The target was an EthD domain-containing protein from Alphaproteobacteria: MLAFLYPSAPGHVFDVGHWKDVHLPLGLGLTDKHLGIRPRKILLFGPARGGDLQADSAPFAAMAAVVFDDREGAERLATLFEFEEAARRLSADFPNYTAGPPAILISEIKEVTDIDAMIERFYEGEVSKTT

The starting design was an 89-residue minibinder: SEEGRRAEAEIIKDMTLDEARIALTSLQVTVPPVQQWLADKQAELAAVPPGSRKARELRYMMAGLRRPIEATKEKIEVAEAAVREKEGQ

Backbone model:
Amino acid sequence: MLAFLYPSAPGHVFDVGHWKDVHLPLGLGLTDKHLGIRPRKILLFGPARGGDLQADSAPFAAMAAVVFDDREGAERLATLFEFEEAARRLSADFPNYTAGPPAILISEIKEVTDIDAMIERFYEGEVSKTT
Amino acid sequence: SEEGRRAEAEIIKDMTLDEARIALTSLQVTVPPVQQWLADKQAELAAVPPGSRKARELRYMMAGLRRPIEATKEKIEVAEAAVREKEGQ
């Protein structure tokens, strides 16, 4: 996975419509053109609220997670800005939807699917304490 | 560009003086934040090795960020002239 973390700013609201309808097609097109790769899926998280459920306390306004089948795809996407056309055109569009250029992270995806079993193990441990 | 100037002139020509002043202010407030982004990238560029991959990427990003600044300044020039003309009527 490669994630874009869009900064918060006072009085700025992340423009999901512009991102989806303009920025994302541009980015996907340039990614295919220069790198010959396509992500499996993209997830947008935003506009965000802070952990205290206040919109003005969010450390980031939004996050876009770009999912590939493996780490190599995400690492290749991270090289997109080495191409002059891609860096120039994508950066020219940033002011249209975000309060600043995104921060980037790359990570493997770790999935946890046994949530109910984990909760059941917790409650079993609590009963032992009371007996 | 001349296309950007013409498009702005078309938008503003039928406005009242008050509407044109609001449009001018709306354009003006968008420039300083993007100028600050550009300044931050210039500072980053000064801190990385010349000729590095990061230096090239920063220069490309800066070229991109300059475009909306230039385009908006052209629209501001047209809007300022239109406001002055409407003030004289």

In the starting complex, binder helix 3 lay along a largely helical stretch of the target from Phe81 to Ala92, while helix 2 covered target Phe94, Pro95 and the loop from Thr98 to Pro101. All complexes were computed, and the binding outcomes drawn from them are predictions rather than measurements. Each design was made from, and compared with, the best one so far, called the reference.

## Design 1: P68G

Pro68, in binder helix 3, rested against target Ala92. Changing it to glycine greatly increased predicted affinity, and this design became the reference. Gly68 only grazed target Ala92 and Pro95. Binder Pro33 now met target Ala99, and binder Lys75 hydrogen-bonded to target Asn96, although binder Trp37 and Lys41 gave up some contacts. Removing the proline ring may have relieved crowding or helix distortion, letting the interface resettle.

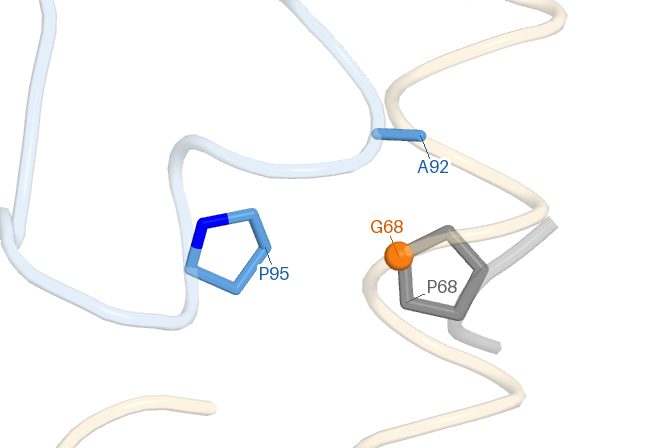
P68G, with the old side chain in gray, the new residue in orange, and target Ala92 and Pro95 in blue. In every panel, a dashed line is a polar contact in that particular model; a bond that most other predictions lack is treated as absent in the text.

## Design 2: P33D

Aspartate replaced Pro33 of binder helix 2, which touched target Ala99. The change was predicted to be harmless, but the reference stayed. Asp33 still touched Ala99, and binder Ser26 gained contacts with target His12 and Val13, without evident net benefit.

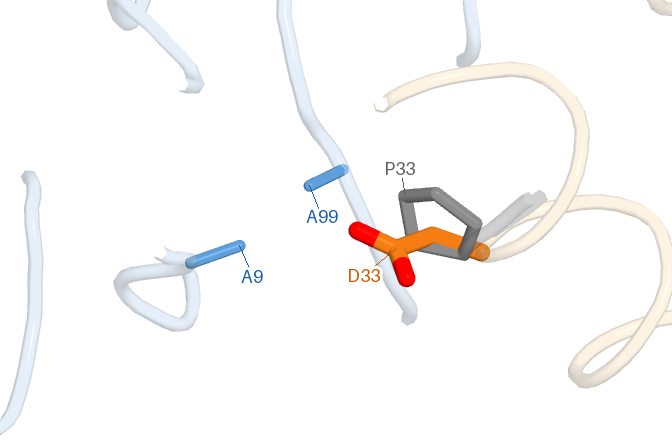
P33D beside target Ala9 and Ala99.

## Design 3: I11K

Ile11, in binder helix 1, had no lasting contact with the target. Lysine there was expected to help and was carried forward. Lys11 also lacked a steady partner in this model, so the contacts did not explain the gain.

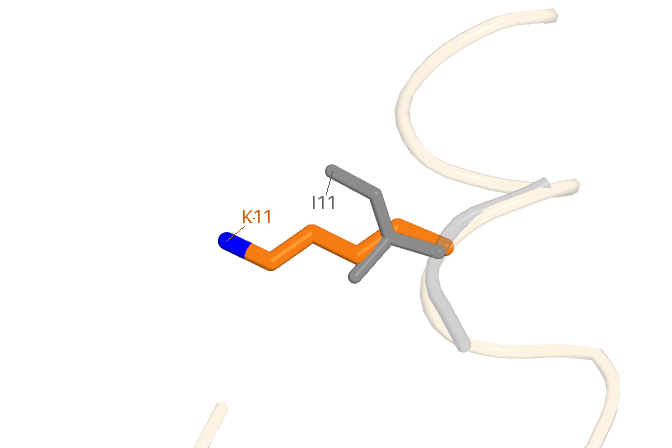
I11K, with no target residue near enough to draw.

## Design 4: L65V

Valine replaced Leu65 of binder helix 3, which brushed target Ser91, Ala92 and Phe94. By the model, this design was far less likely to bind, and it was discarded. It could not be placed reliably on the target. Valine is shorter and branches next to the backbone, so it may have compromised both reach and helix stability.

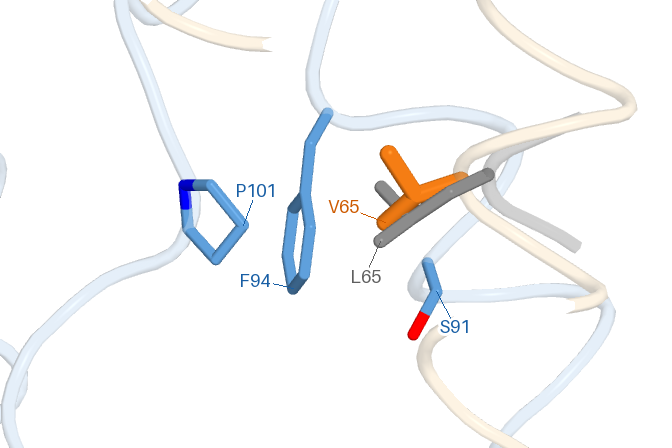
L65V near target Ser91, Phe94 and Pro101.

## Design 5: P33G

Binder Pro33, still against target Ala99, was changed to glycine. This was predicted to boost binding and gave the new reference. Gly33 scarcely reached Ala99, but binder Lys11 formed a salt bridge with target Asp15. Binder Thr25 and Ser26 met target Gly11 and His12, respectively, while binder Val29 left His12. Because aspartate had brought no gain, the benefit probably came from glycine's small size or flexibility, beyond simple removal of proline.

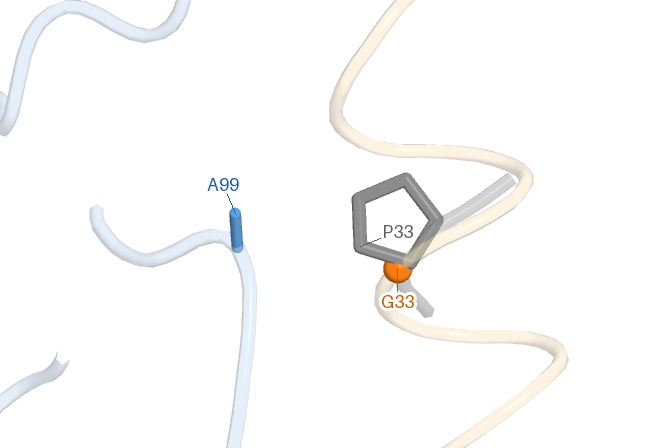
P33G beside target Ala99.

## Design 6: V31L

Leucine replaced Val31, a residue of binder helix 2 with no steady target partner. Predicted affinity hardly moved, and the reference was retained. Leu31 likewise stayed clear of the target. Binder Val29 regained target His12, while binder Trp37 lost target Thr98.

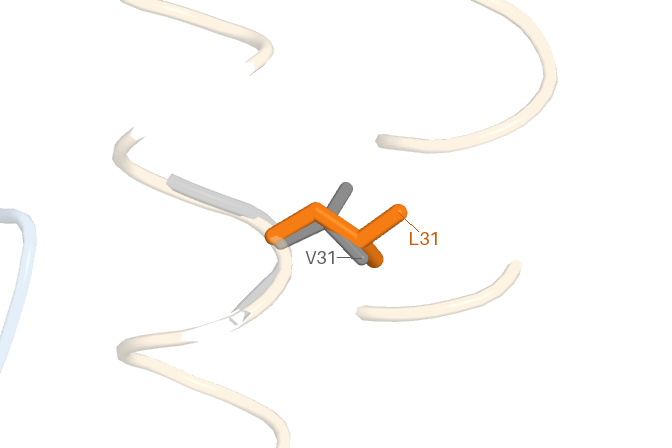
V31L, with no target residue close enough to show.

## Design 7: E57L

Glu57, in binder helix 3, lay against target Phe81 and near the like charge of target Glu82. The change to leucine was expected to hurt and was dropped. Leu57 kept the Phe81 contact, but binder Trp37 and Tyr60 lost target Thr98 and Phe83, respectively. Poorer packing may have outweighed any relief of charge repulsion.

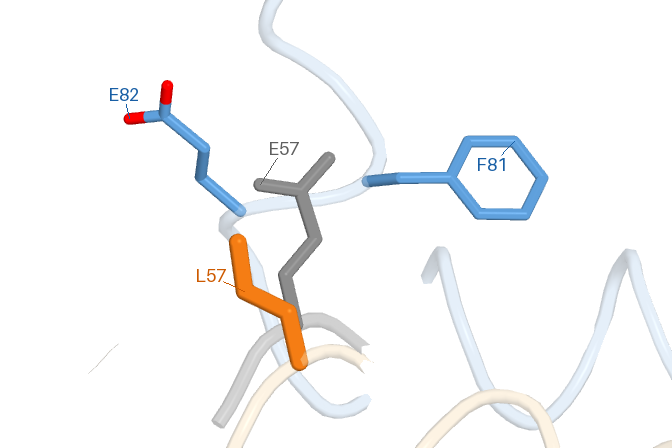
E57L with target Phe81 and Glu82.

## Design 8: A20L

Ala20, in binder helix 2, made no persistent target contact. Leucine there was predicted to be neutral and was not adopted. The larger side chain found no partner either.

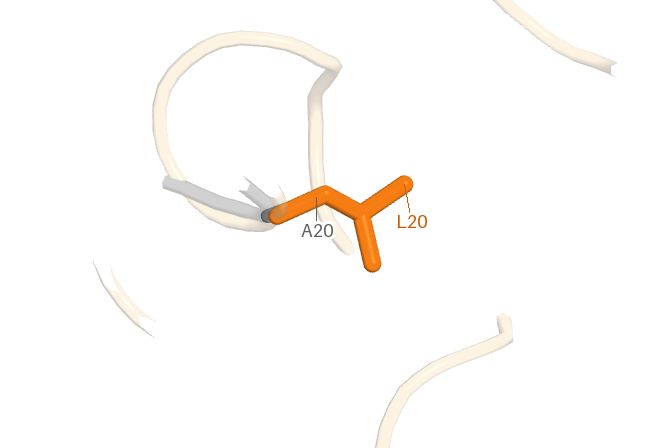
A20L, with no target residue within drawing range.

## Design 9: R53I

Isoleucine replaced Arg53 of binder helix 3, which touched target Glu82 and formed a salt bridge with it. Predicted affinity was about the same, so the reference stood. Ile53 preserved the packing without the charge pair, and binder Trp37 lost target Thr98. The bridge apparently added little, as is common for charges exposed to water.

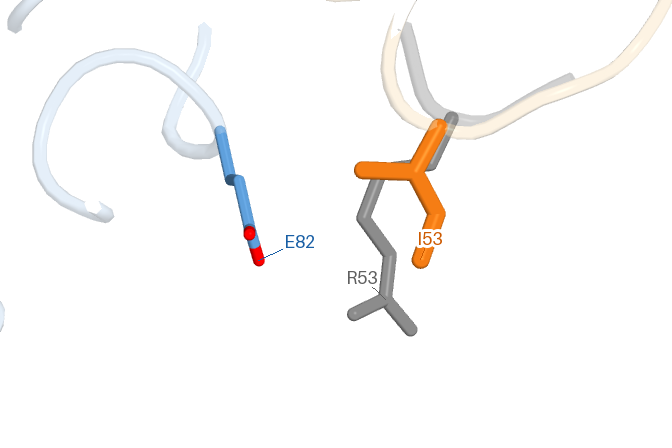
R53I beside target Glu82.

## Design 10: S26K

Ser26, in binder helix 2, nestled against target His12 and Val13 and hydrogen-bonded to the Val13 backbone. With lysine in its place, predicted affinity decreased sharply, and serine was kept. Lys26 held no steady contact. Binder Lys11, Thr25 and Thr30 lost their respective links to target Asp15, Gly11 and His12, although binder Val29 gained His12. The long side chain probably could not fit where serine had secured this loop.

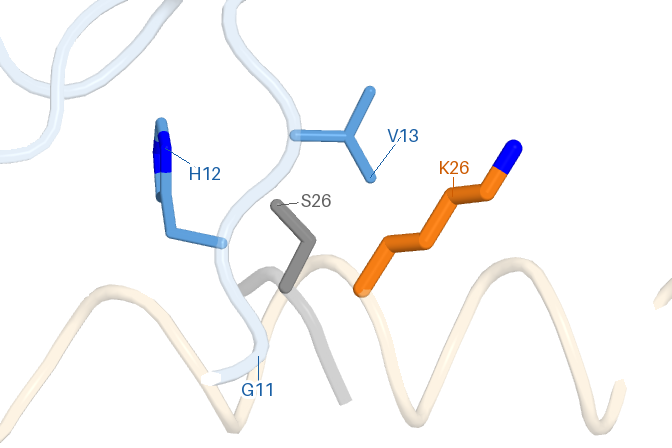
S26K near target Gly11, His12 and Val13.

## Design 11: R67E

Glutamate replaced Arg67 of binder helix 3, which sat near the similarly positive target Arg88. The reversal was expected neither to help nor to hurt, and it was not carried forward. Glu67 lay against Arg88 and formed a salt bridge, whose attraction may have been offset by the cost of shedding water.

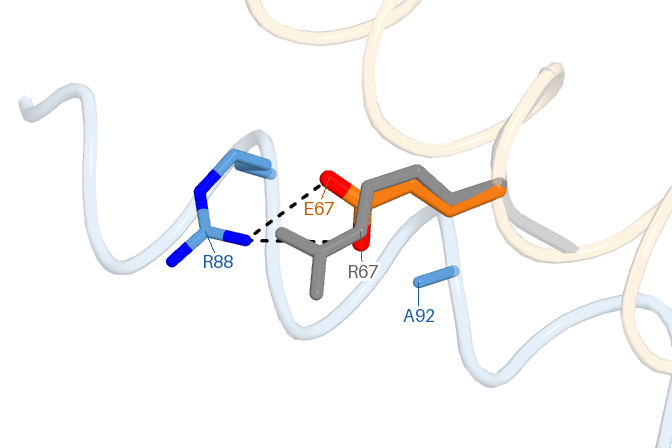
R67E with target Arg88 and Ala92.

## Design 12: S26L

Leucine replaced binder Ser26, which touched target His12 and bonded to the target Val13 backbone. The change was predicted to be very harmful and was rejected. Leu26 touched Val13 without the hydrogen bond. Despite new contacts elsewhere, binder Lys11 lost target Asp15, and binder Thr25 and Val29 lost target Gly11. Together with lysine, this suggested that the position needed a small hydrogen-bonding side chain.

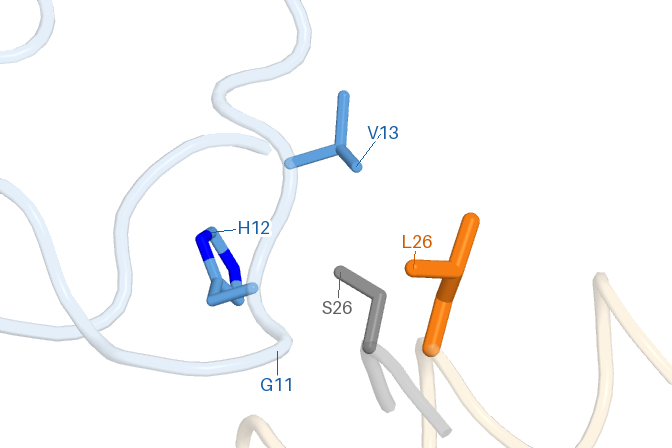
S26L near target Gly11, His12 and Val13.

## Design 13: L65V

Binder Leu65, now resting on target Ser91 in a reference that included Gly33, was again changed to valine. This was predicted to diminish binding greatly, and leucine stayed. Val65 still touched Ser91, but binder Trp37 lost target Phe94, Thr98 and Gly100. Leucine's shape may have supported the arrangement of helices that seated the tryptophan, which would also fit Design 4.

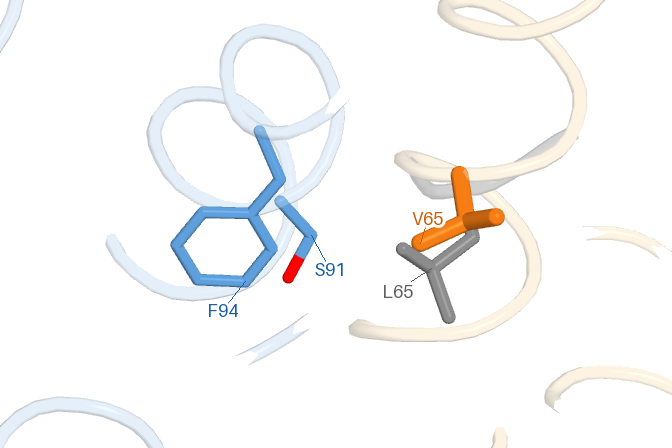
L65V with target Ser91 and Phe94.

## Design 14: W37K

Trp37, in binder helix 2, spanned target Phe94, Thr98, Gly100, Pro101 and Pro102. Changing it to lysine caused a large decrease in predicted affinity, and the reference was unchanged. No reliable bound arrangement emerged. A slender, charged chain presumably could not replace the broad ring on this mostly nonpolar surface.

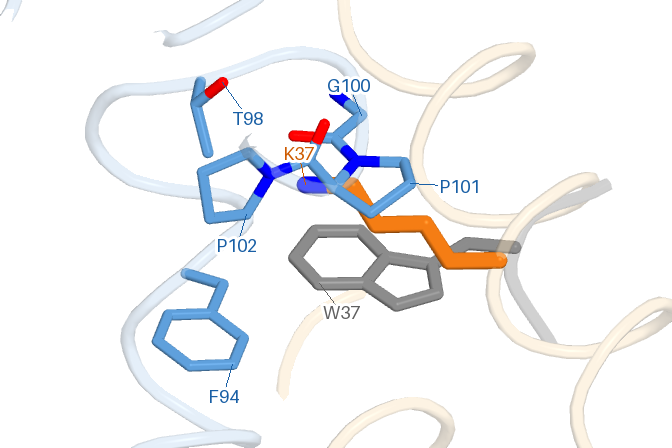
W37K laid onto the reference pose, with target Phe94, Thr98, Gly100, Pro101 and Pro102.

## Design 15: G68I

Isoleucine replaced binder Gly68, which lightly touched target Ala92 and Pro95. The model rated this design much less likely to bind, so glycine remained. Its position on the target was uncertain. That both isoleucine and proline fared far worse than glycine suggested little room for a side chain here.

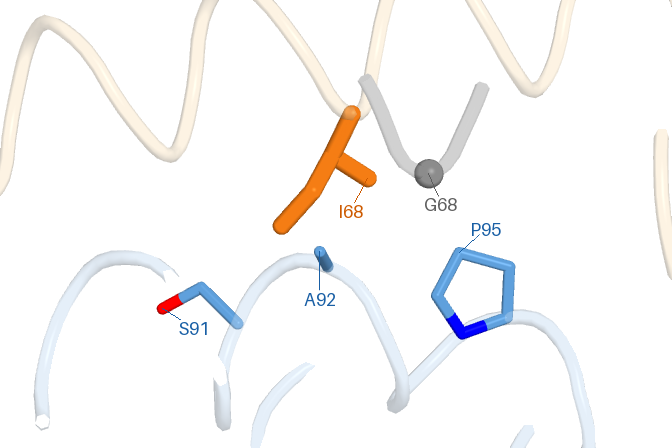
G68I near target Ser91, Ala92 and Pro95.

## Design 16: K13R

Lys13, in binder helix 1, had no regular target partner. Arginine was predicted to be harmless but did not displace the reference. It kept the positive charge and likewise made no steady contact.

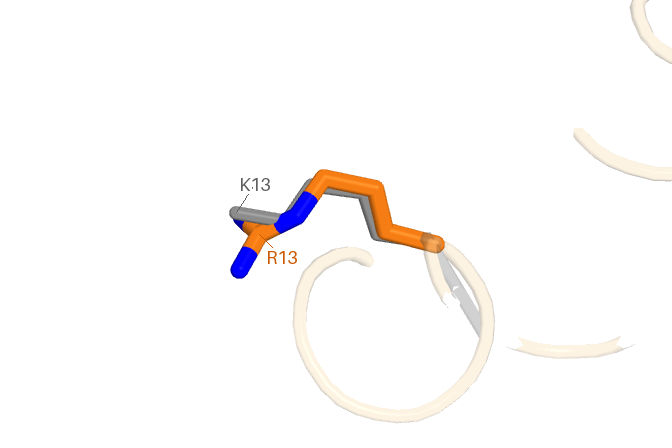
K13R, with no target residue near enough to appear.

## Design 17: K75R

Arginine replaced Lys75 of binder helix 3, which hydrogen-bonded to target Asn96. Predicted binding was essentially unchanged, and lysine was retained. Although binder Trp37 lost target Thr98, Arg75 maintained the bond to Asn96, suggesting that either donor could serve.

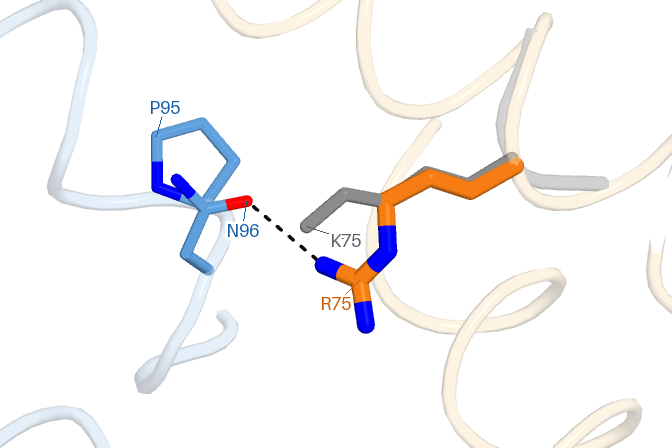
K75R beside target Pro95 and Asn96.

## Final design and target preferences

The best design, I11K/P33G/G68 in place of Pro68 (I11K/P33G/P68G), was predicted to bind far better than the start: SEEGRRAEAEKIKDMTLDEARIALTSLQVTVPGVQQWLADKQAELAAVPPGSRKARELRYMMAGLRRGIEATKEKIEVAEAAVREKEGQ

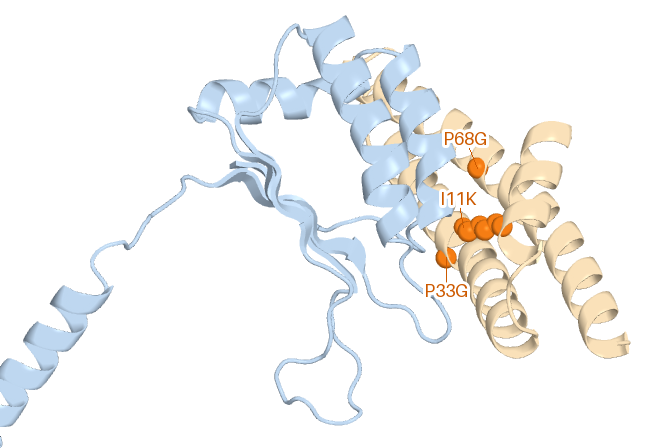
The final complex, with the target in pale blue, the binder in pale orange, and I11K/P33G/P68G as orange spheres.

The predictions favored a broad aromatic side chain at binder position 37, covering target Phe94 and the Thr98–Pro102 loop, and leucine over valine at binder position 65, near target Ser91. They also favored a small hydrogen-bonding serine at binder position 26, against the target Val13 backbone, and glycine at binder positions 33 and 68, facing target Ala99 and Ala92.

Among the binder's charged positions, Lys11, which came to pair with target Asp15, was preferred to isoleucine, and Glu57 to leucine, while lysine or arginine served at 75. Removing a salt bridge at 53 or adding one at 67 mattered little. By the model, the main things to avoid in the binder were bulk at 26 or 68, valine at 65, and loss of the ring at 37.